A nanobody against ribosomal protein L25

Our target was L25, a protein of the large ribosomal subunit of Buchnera aphidicola.

The target sequence: MFVIHAEKRLQCGTNYSKRLRRVKNRIPIIVYGFKKSHICLSLDHDTIFNIYKKPKFHSNTITLVVSNEKYLVFLKSIQMHSFKLKILHIDFLYKP

The starting nanobody: EVQLVESGGGLVQAGGSLRLSCVASGITISNRLMAWYRQPPGNERDWVATILKSNTDYADSVKGRFTVSRDNAKNTLYLQMNSLEPEDTATYYCWDQGNRIWGQGTLVTVSS

The site spanned a mostly helical stretch from F49 to H58, strand residues L75, K76 and M80, and the loop from H81 to L85. Numbering runs sequentially along each chain, not by an antibody scheme. Every structure and binding outcome here came from computation, not from experiment. Each candidate was built on and compared with the baseline, the best design so far.

1. The first candidate changed Q to F at position 97, in CDR3, and underperformed in silico. The glutamine had only grazed target I78 and M80. The phenylalanine variant had no reliable pose, so contacts could not explain the loss.

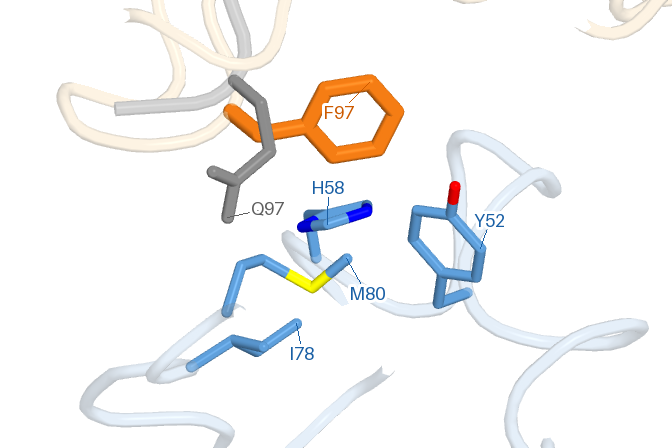
Q to F at position 97 with target Y52, H58, I78 and M80, showing the old side chain in gray, the new in orange and the target in blue. Only one of the repeated predictions is pictured each time, with dashes for its possible hydrogen bonds; only those that persist from model to model count as bonds in the text.

2. Changing R to L at position 100, also in CDR3, underperformed badly. The arginine had rested against target H58, and the model could not place the variant confidently. Leucine may have lacked the necessary reach or hydrogen-bond donors.

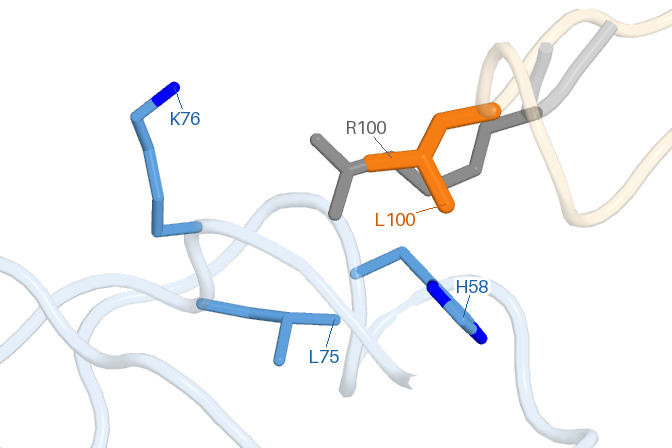
R to L at position 100, with target H58, L75 and K76.

3. Two CDR2 substitutions, L to Y at position 52 and N to D at position 55, fell far below the baseline. The leucine had touched target F83 and L85, while the asparagine hydrogen-bonded to the F83 backbone. With no dependable pose, neither change could be singled out.

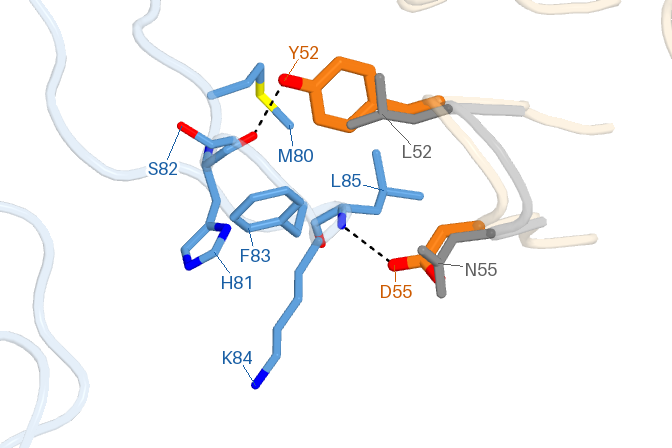
L to Y at position 52 and N to D at position 55, with target M80 through L85.

4. Pairing L to Y at position 52 with Q to F at position 97 outperformed in silico and became the baseline. The tyrosine gave up target F83, lay against M80, K84 and L85, and hydrogen-bonded to the H81 backbone. The phenylalanine met target Y52 and H58, plausible partners for an aromatic ring. Binder T50 gained a hydrogen bond to target Y52, binder K53 shifted from F83 to S82, and binder R100 stopped packing against H58. Since F97 alone had hurt, the gain seemed to need the tyrosine, alone or in partnership.

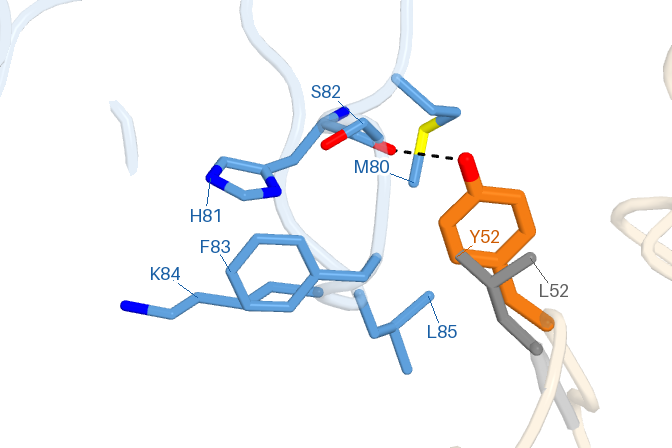
L to Y at position 52, with target M80 through L85.

5. Next came Y to Q at position 52 with F to W at position 97, which underperformed by a wide margin. No credible complex emerged. Glutamine removed the ring against target M80, and tryptophan may have crowded target Y52 and H58.

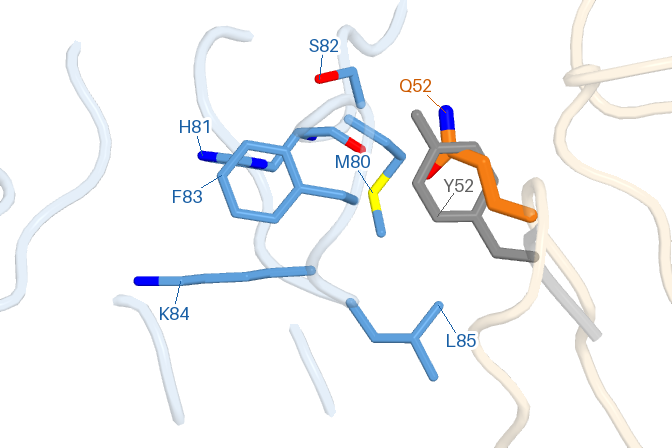
Y to Q at position 52, with target M80 through L85.

6. A large computed loss followed L to V at position 33, in CDR1, with W to R at position 95, in CDR3. The original residues had contacted target M80 and H58, respectively. The pose became uncertain, perhaps from shortening one hydrophobic side chain, perhaps from trading the other for a charge.

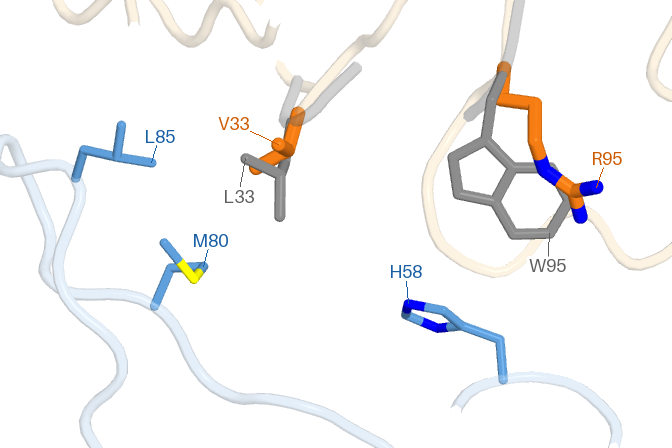
L to V at position 33 and W to R at position 95, overlaid on the earlier pose, with target H58, M80 and L85.

7. On its own, L to F at position 33 underperformed heavily. Leucine had sat against target M80. A ring would ordinarily suit a methionine neighbor, but this candidate gave no trustworthy pose to explain the result.

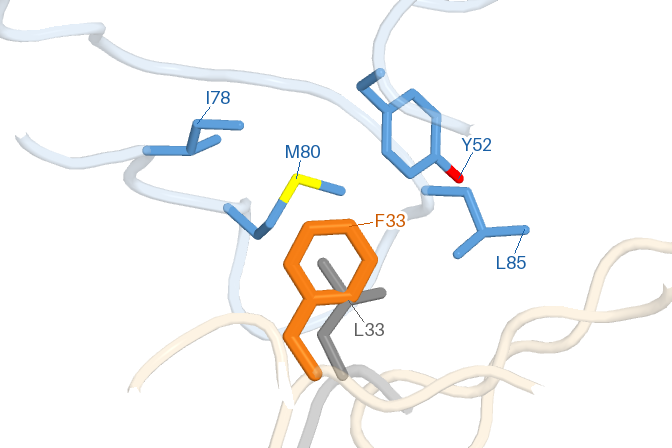
L to F at position 33, with target Y52, I78, M80 and L85.

8. Combining L to R at position 33 with N to L at position 55 also did far worse in silico, leaving the binding mode unresolved. It introduced charge where leucine had met target M80 and removed the amide that bonded to the F83 backbone. Either could have been costly.

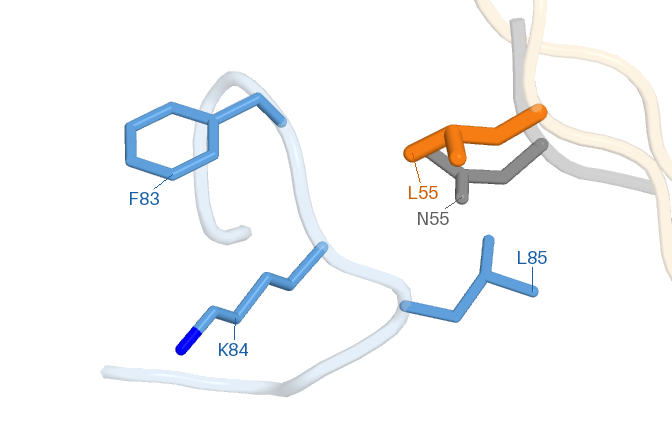
N to L at position 55, with target F83, K84 and L85.

9. With K to W at position 53, in CDR2, and F to T at position 97, the candidate sharply underperformed. The lysine had bonded to the backbone of target S82, and the phenylalanine had covered target Y52 and H58. Neither replacement seemed suited to those roles, though no firm pose was available to check.

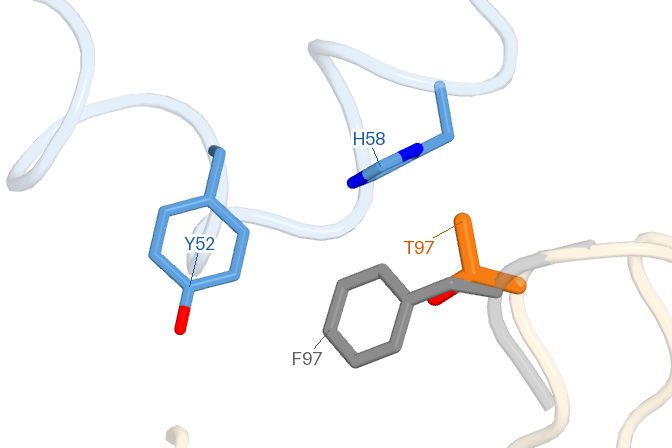
F to T at position 97, overlaid on the earlier pose, with target Y52 and H58.

10. We then had N to G at position 31, in CDR1, with N to D at position 55. This outperformed the baseline and replaced it. Position 31 made no lasting target contact before or after. At 55, the backbone hydrogen bond moved from target F83 to L85, and binder K53 returned from S82 to F83. The lysine-rich surroundings may have suited aspartate, or glycine may have relaxed CDR1; the effects were not separated.

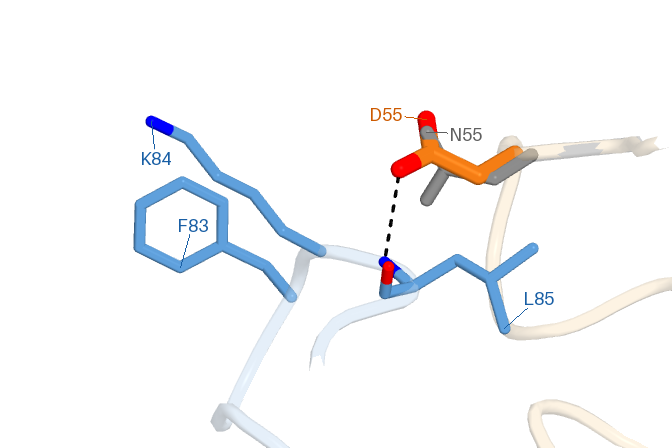
N to D at position 55, with target F83, K84 and L85.

11. Substituting D to L at position 57, in CDR2, underperformed greatly. Leucine found target F49 and L85 but sacrificed the salt bridge to target K53. Binder E44 also lost its salt bridge to K56, and binder T50 its hydrogen bond to target Y52. Hydrophobic contact apparently could not repay those polar losses.

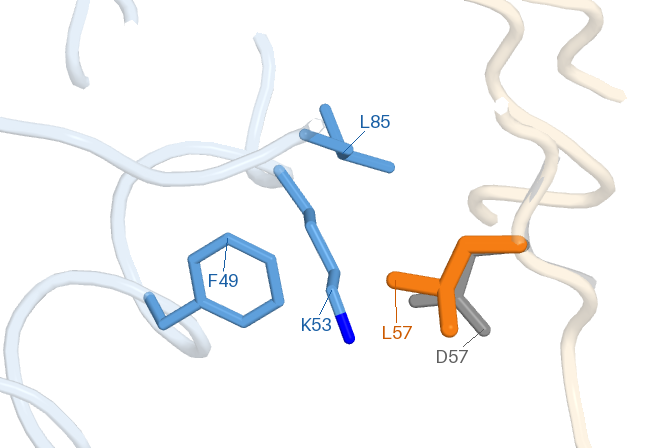
D to L at position 57, with target F49, K53 and L85.

12. Two CDR2 changes, T to F at position 50 and D to M at position 55, came out far behind. The threonine had hydrogen-bonded to target Y52 and the aspartate to the L85 backbone. Both polar groups were gone, which might explain why no convincing pose formed.

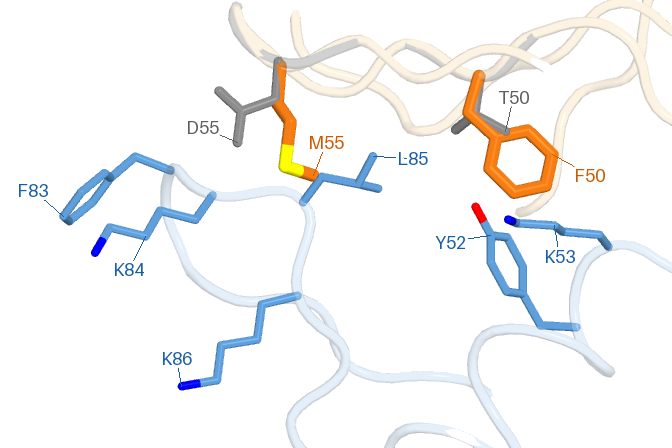
T to F at position 50 and D to M at position 55, overlaid on the earlier pose, with target Y52, K53 and F83 through K86.

13. Taking D to E at position 57 and R to Y at position 100 underperformed severely, with no secure placement. Glutamate kept the charge that paired with target K53, but at greater length. The arginine had by now bonded to the backbones of target H58, L75 and K76, a network tyrosine probably could not reproduce.

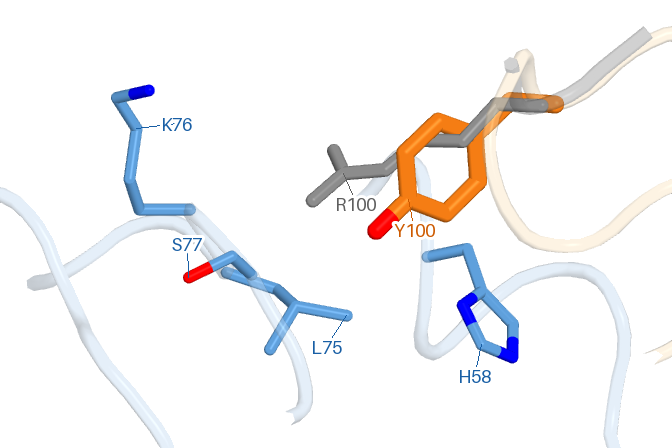
R to Y at position 100, with target H58, L75, K76 and S77.

14. The single substitution F to L at position 97 underperformed in silico. Leucine touched target M80 instead of Y52 and H58, and binder T50 lost its hydrogen bond. On this baseline, hydrophobicity alone seemed insufficient to replace the ring.

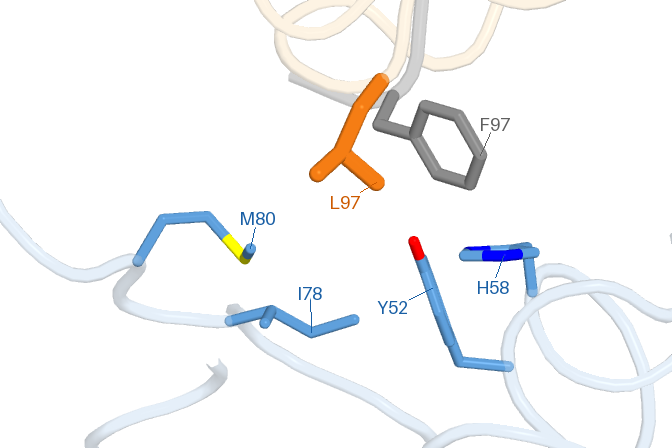
F to L at position 97, with target Y52, H58, I78 and M80.

15. Changing D to F at position 55 likewise trailed the baseline. The ring spread across target F83, K84 and L85, but the backbone hydrogen bond disappeared, as did packing by binder T50 and K53. A small polar residue appeared to fit this loop better.

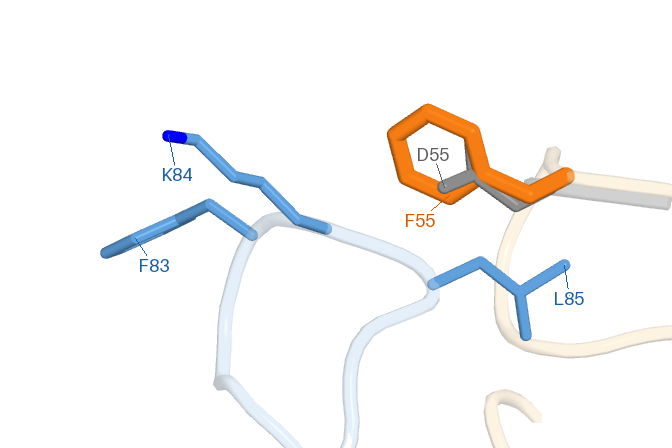
D to F at position 55, with target F83, K84 and L85.

16. The candidate carrying L to I at position 33 and D to K at position 55 underperformed steeply and could not be positioned with confidence. Isoleucine altered the shape facing target M80, while lysine replaced the L85 backbone's partner with a positive charge, possibly repelled by target K84.

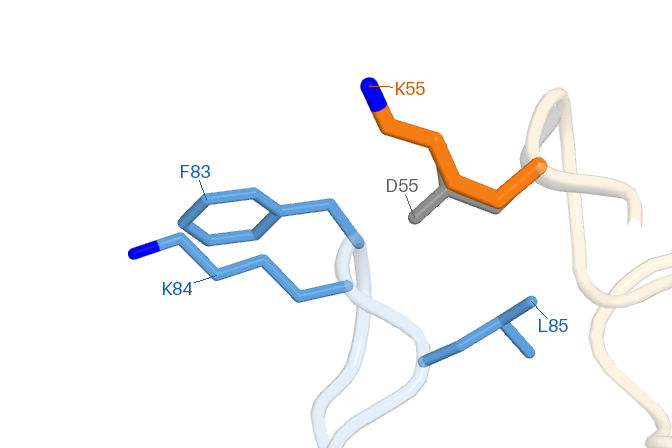
D to K at position 55, with target F83, K84 and L85.

17. Tried on this baseline, L to F at position 33 outperformed in silico and was carried forward. The ring kept target M80 and added target Y52 and L85, linking helix, strand and loop. The same substitution had fared badly in candidate 7, so its benefit apparently depended on binder G31, D55 or both.

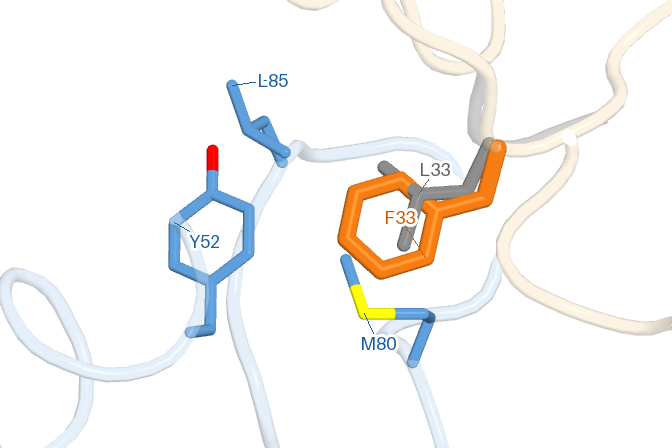
L to F at position 33, with target Y52, M80 and L85.

18. Together, K to R at position 53 and W to V at position 95 underperformed markedly, and the pose was indeterminate. The lysine had lain against target F83 and the tryptophan against H58. Losing the large ring seemed the harsher change, but it was never tested alone.

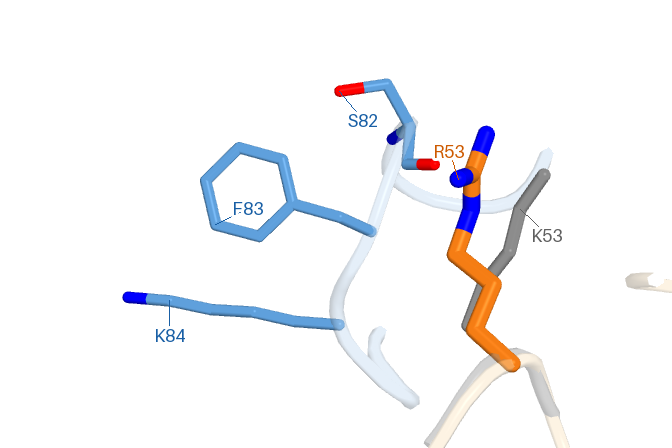
K to R at position 53, overlaid on the earlier pose, with target S82, F83 and K84.

19. Changing F to I at position 33 and Y to V at position 52 produced a large computed drop and no reliable complex. Both rings had contacted target M80 and L85. Smaller, branched side chains probably left that surface poorly covered, and valine could not bond to the H81 backbone.

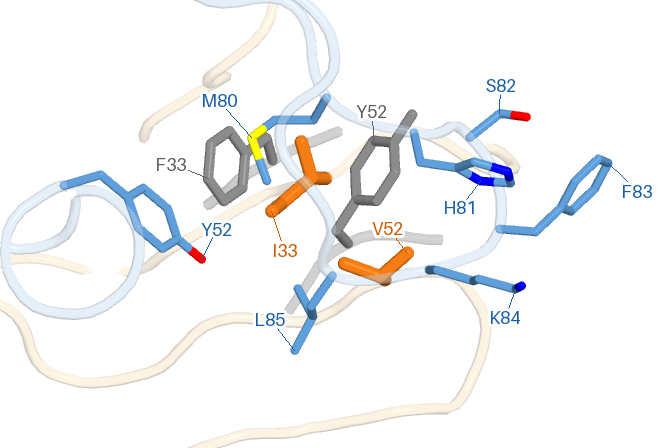
F to I at position 33 and Y to V at position 52, with target Y52 and M80 through L85.

The best design was candidate 17, with G31, F33, Y52, D55 and F97. It far outperformed the start in silico, with a confidently predicted interface.

Its sequence: EVQLVESGGGLVQAGGSLRLSCVASGITISGRFMAWYRQPPGNERDWVATIYKSDTDYADSVKGRFTVSRDNAKNTLYLQMNSLEPEDTATYYCWDFGNRIWGQGTLVTVSS

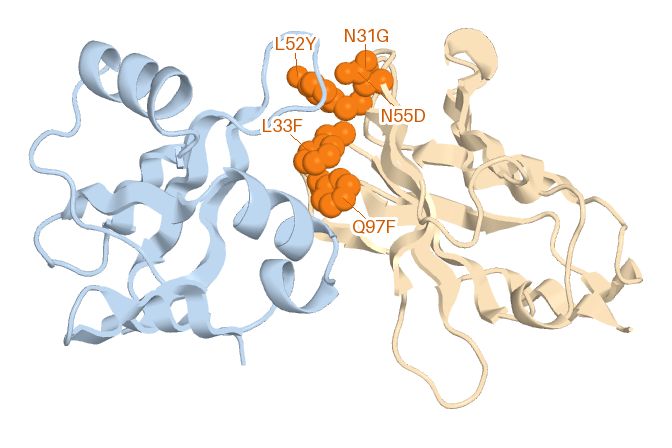
The final complex, with the target in pale blue, the binder in pale orange and side chains differing from the start as orange spheres.

So what did this target want? The predictions favored aromatic rings at binder positions 33, 52 and 97, covering target Y52, H58, M80 and L85, with the tyrosine also bonding to the H81 backbone. Around them they favored polar partners: binder T50 for target Y52, D55 for the L85 backbone, D57 for target K53, and R100 for the H58, L75 and K76 backbones. Binder W95 stayed against H58 and binder K53 against F83, while framework Y37, W47 and W102, never varied, covered target K53 and P55.

The predictions argued against shrinking those rings or trading polar contacts for hydrophobic bulk at 55, 57 and 100. They also discouraged judging a substitution out of context, since F33 and F97 each underperformed in one setting yet belonged to the best design.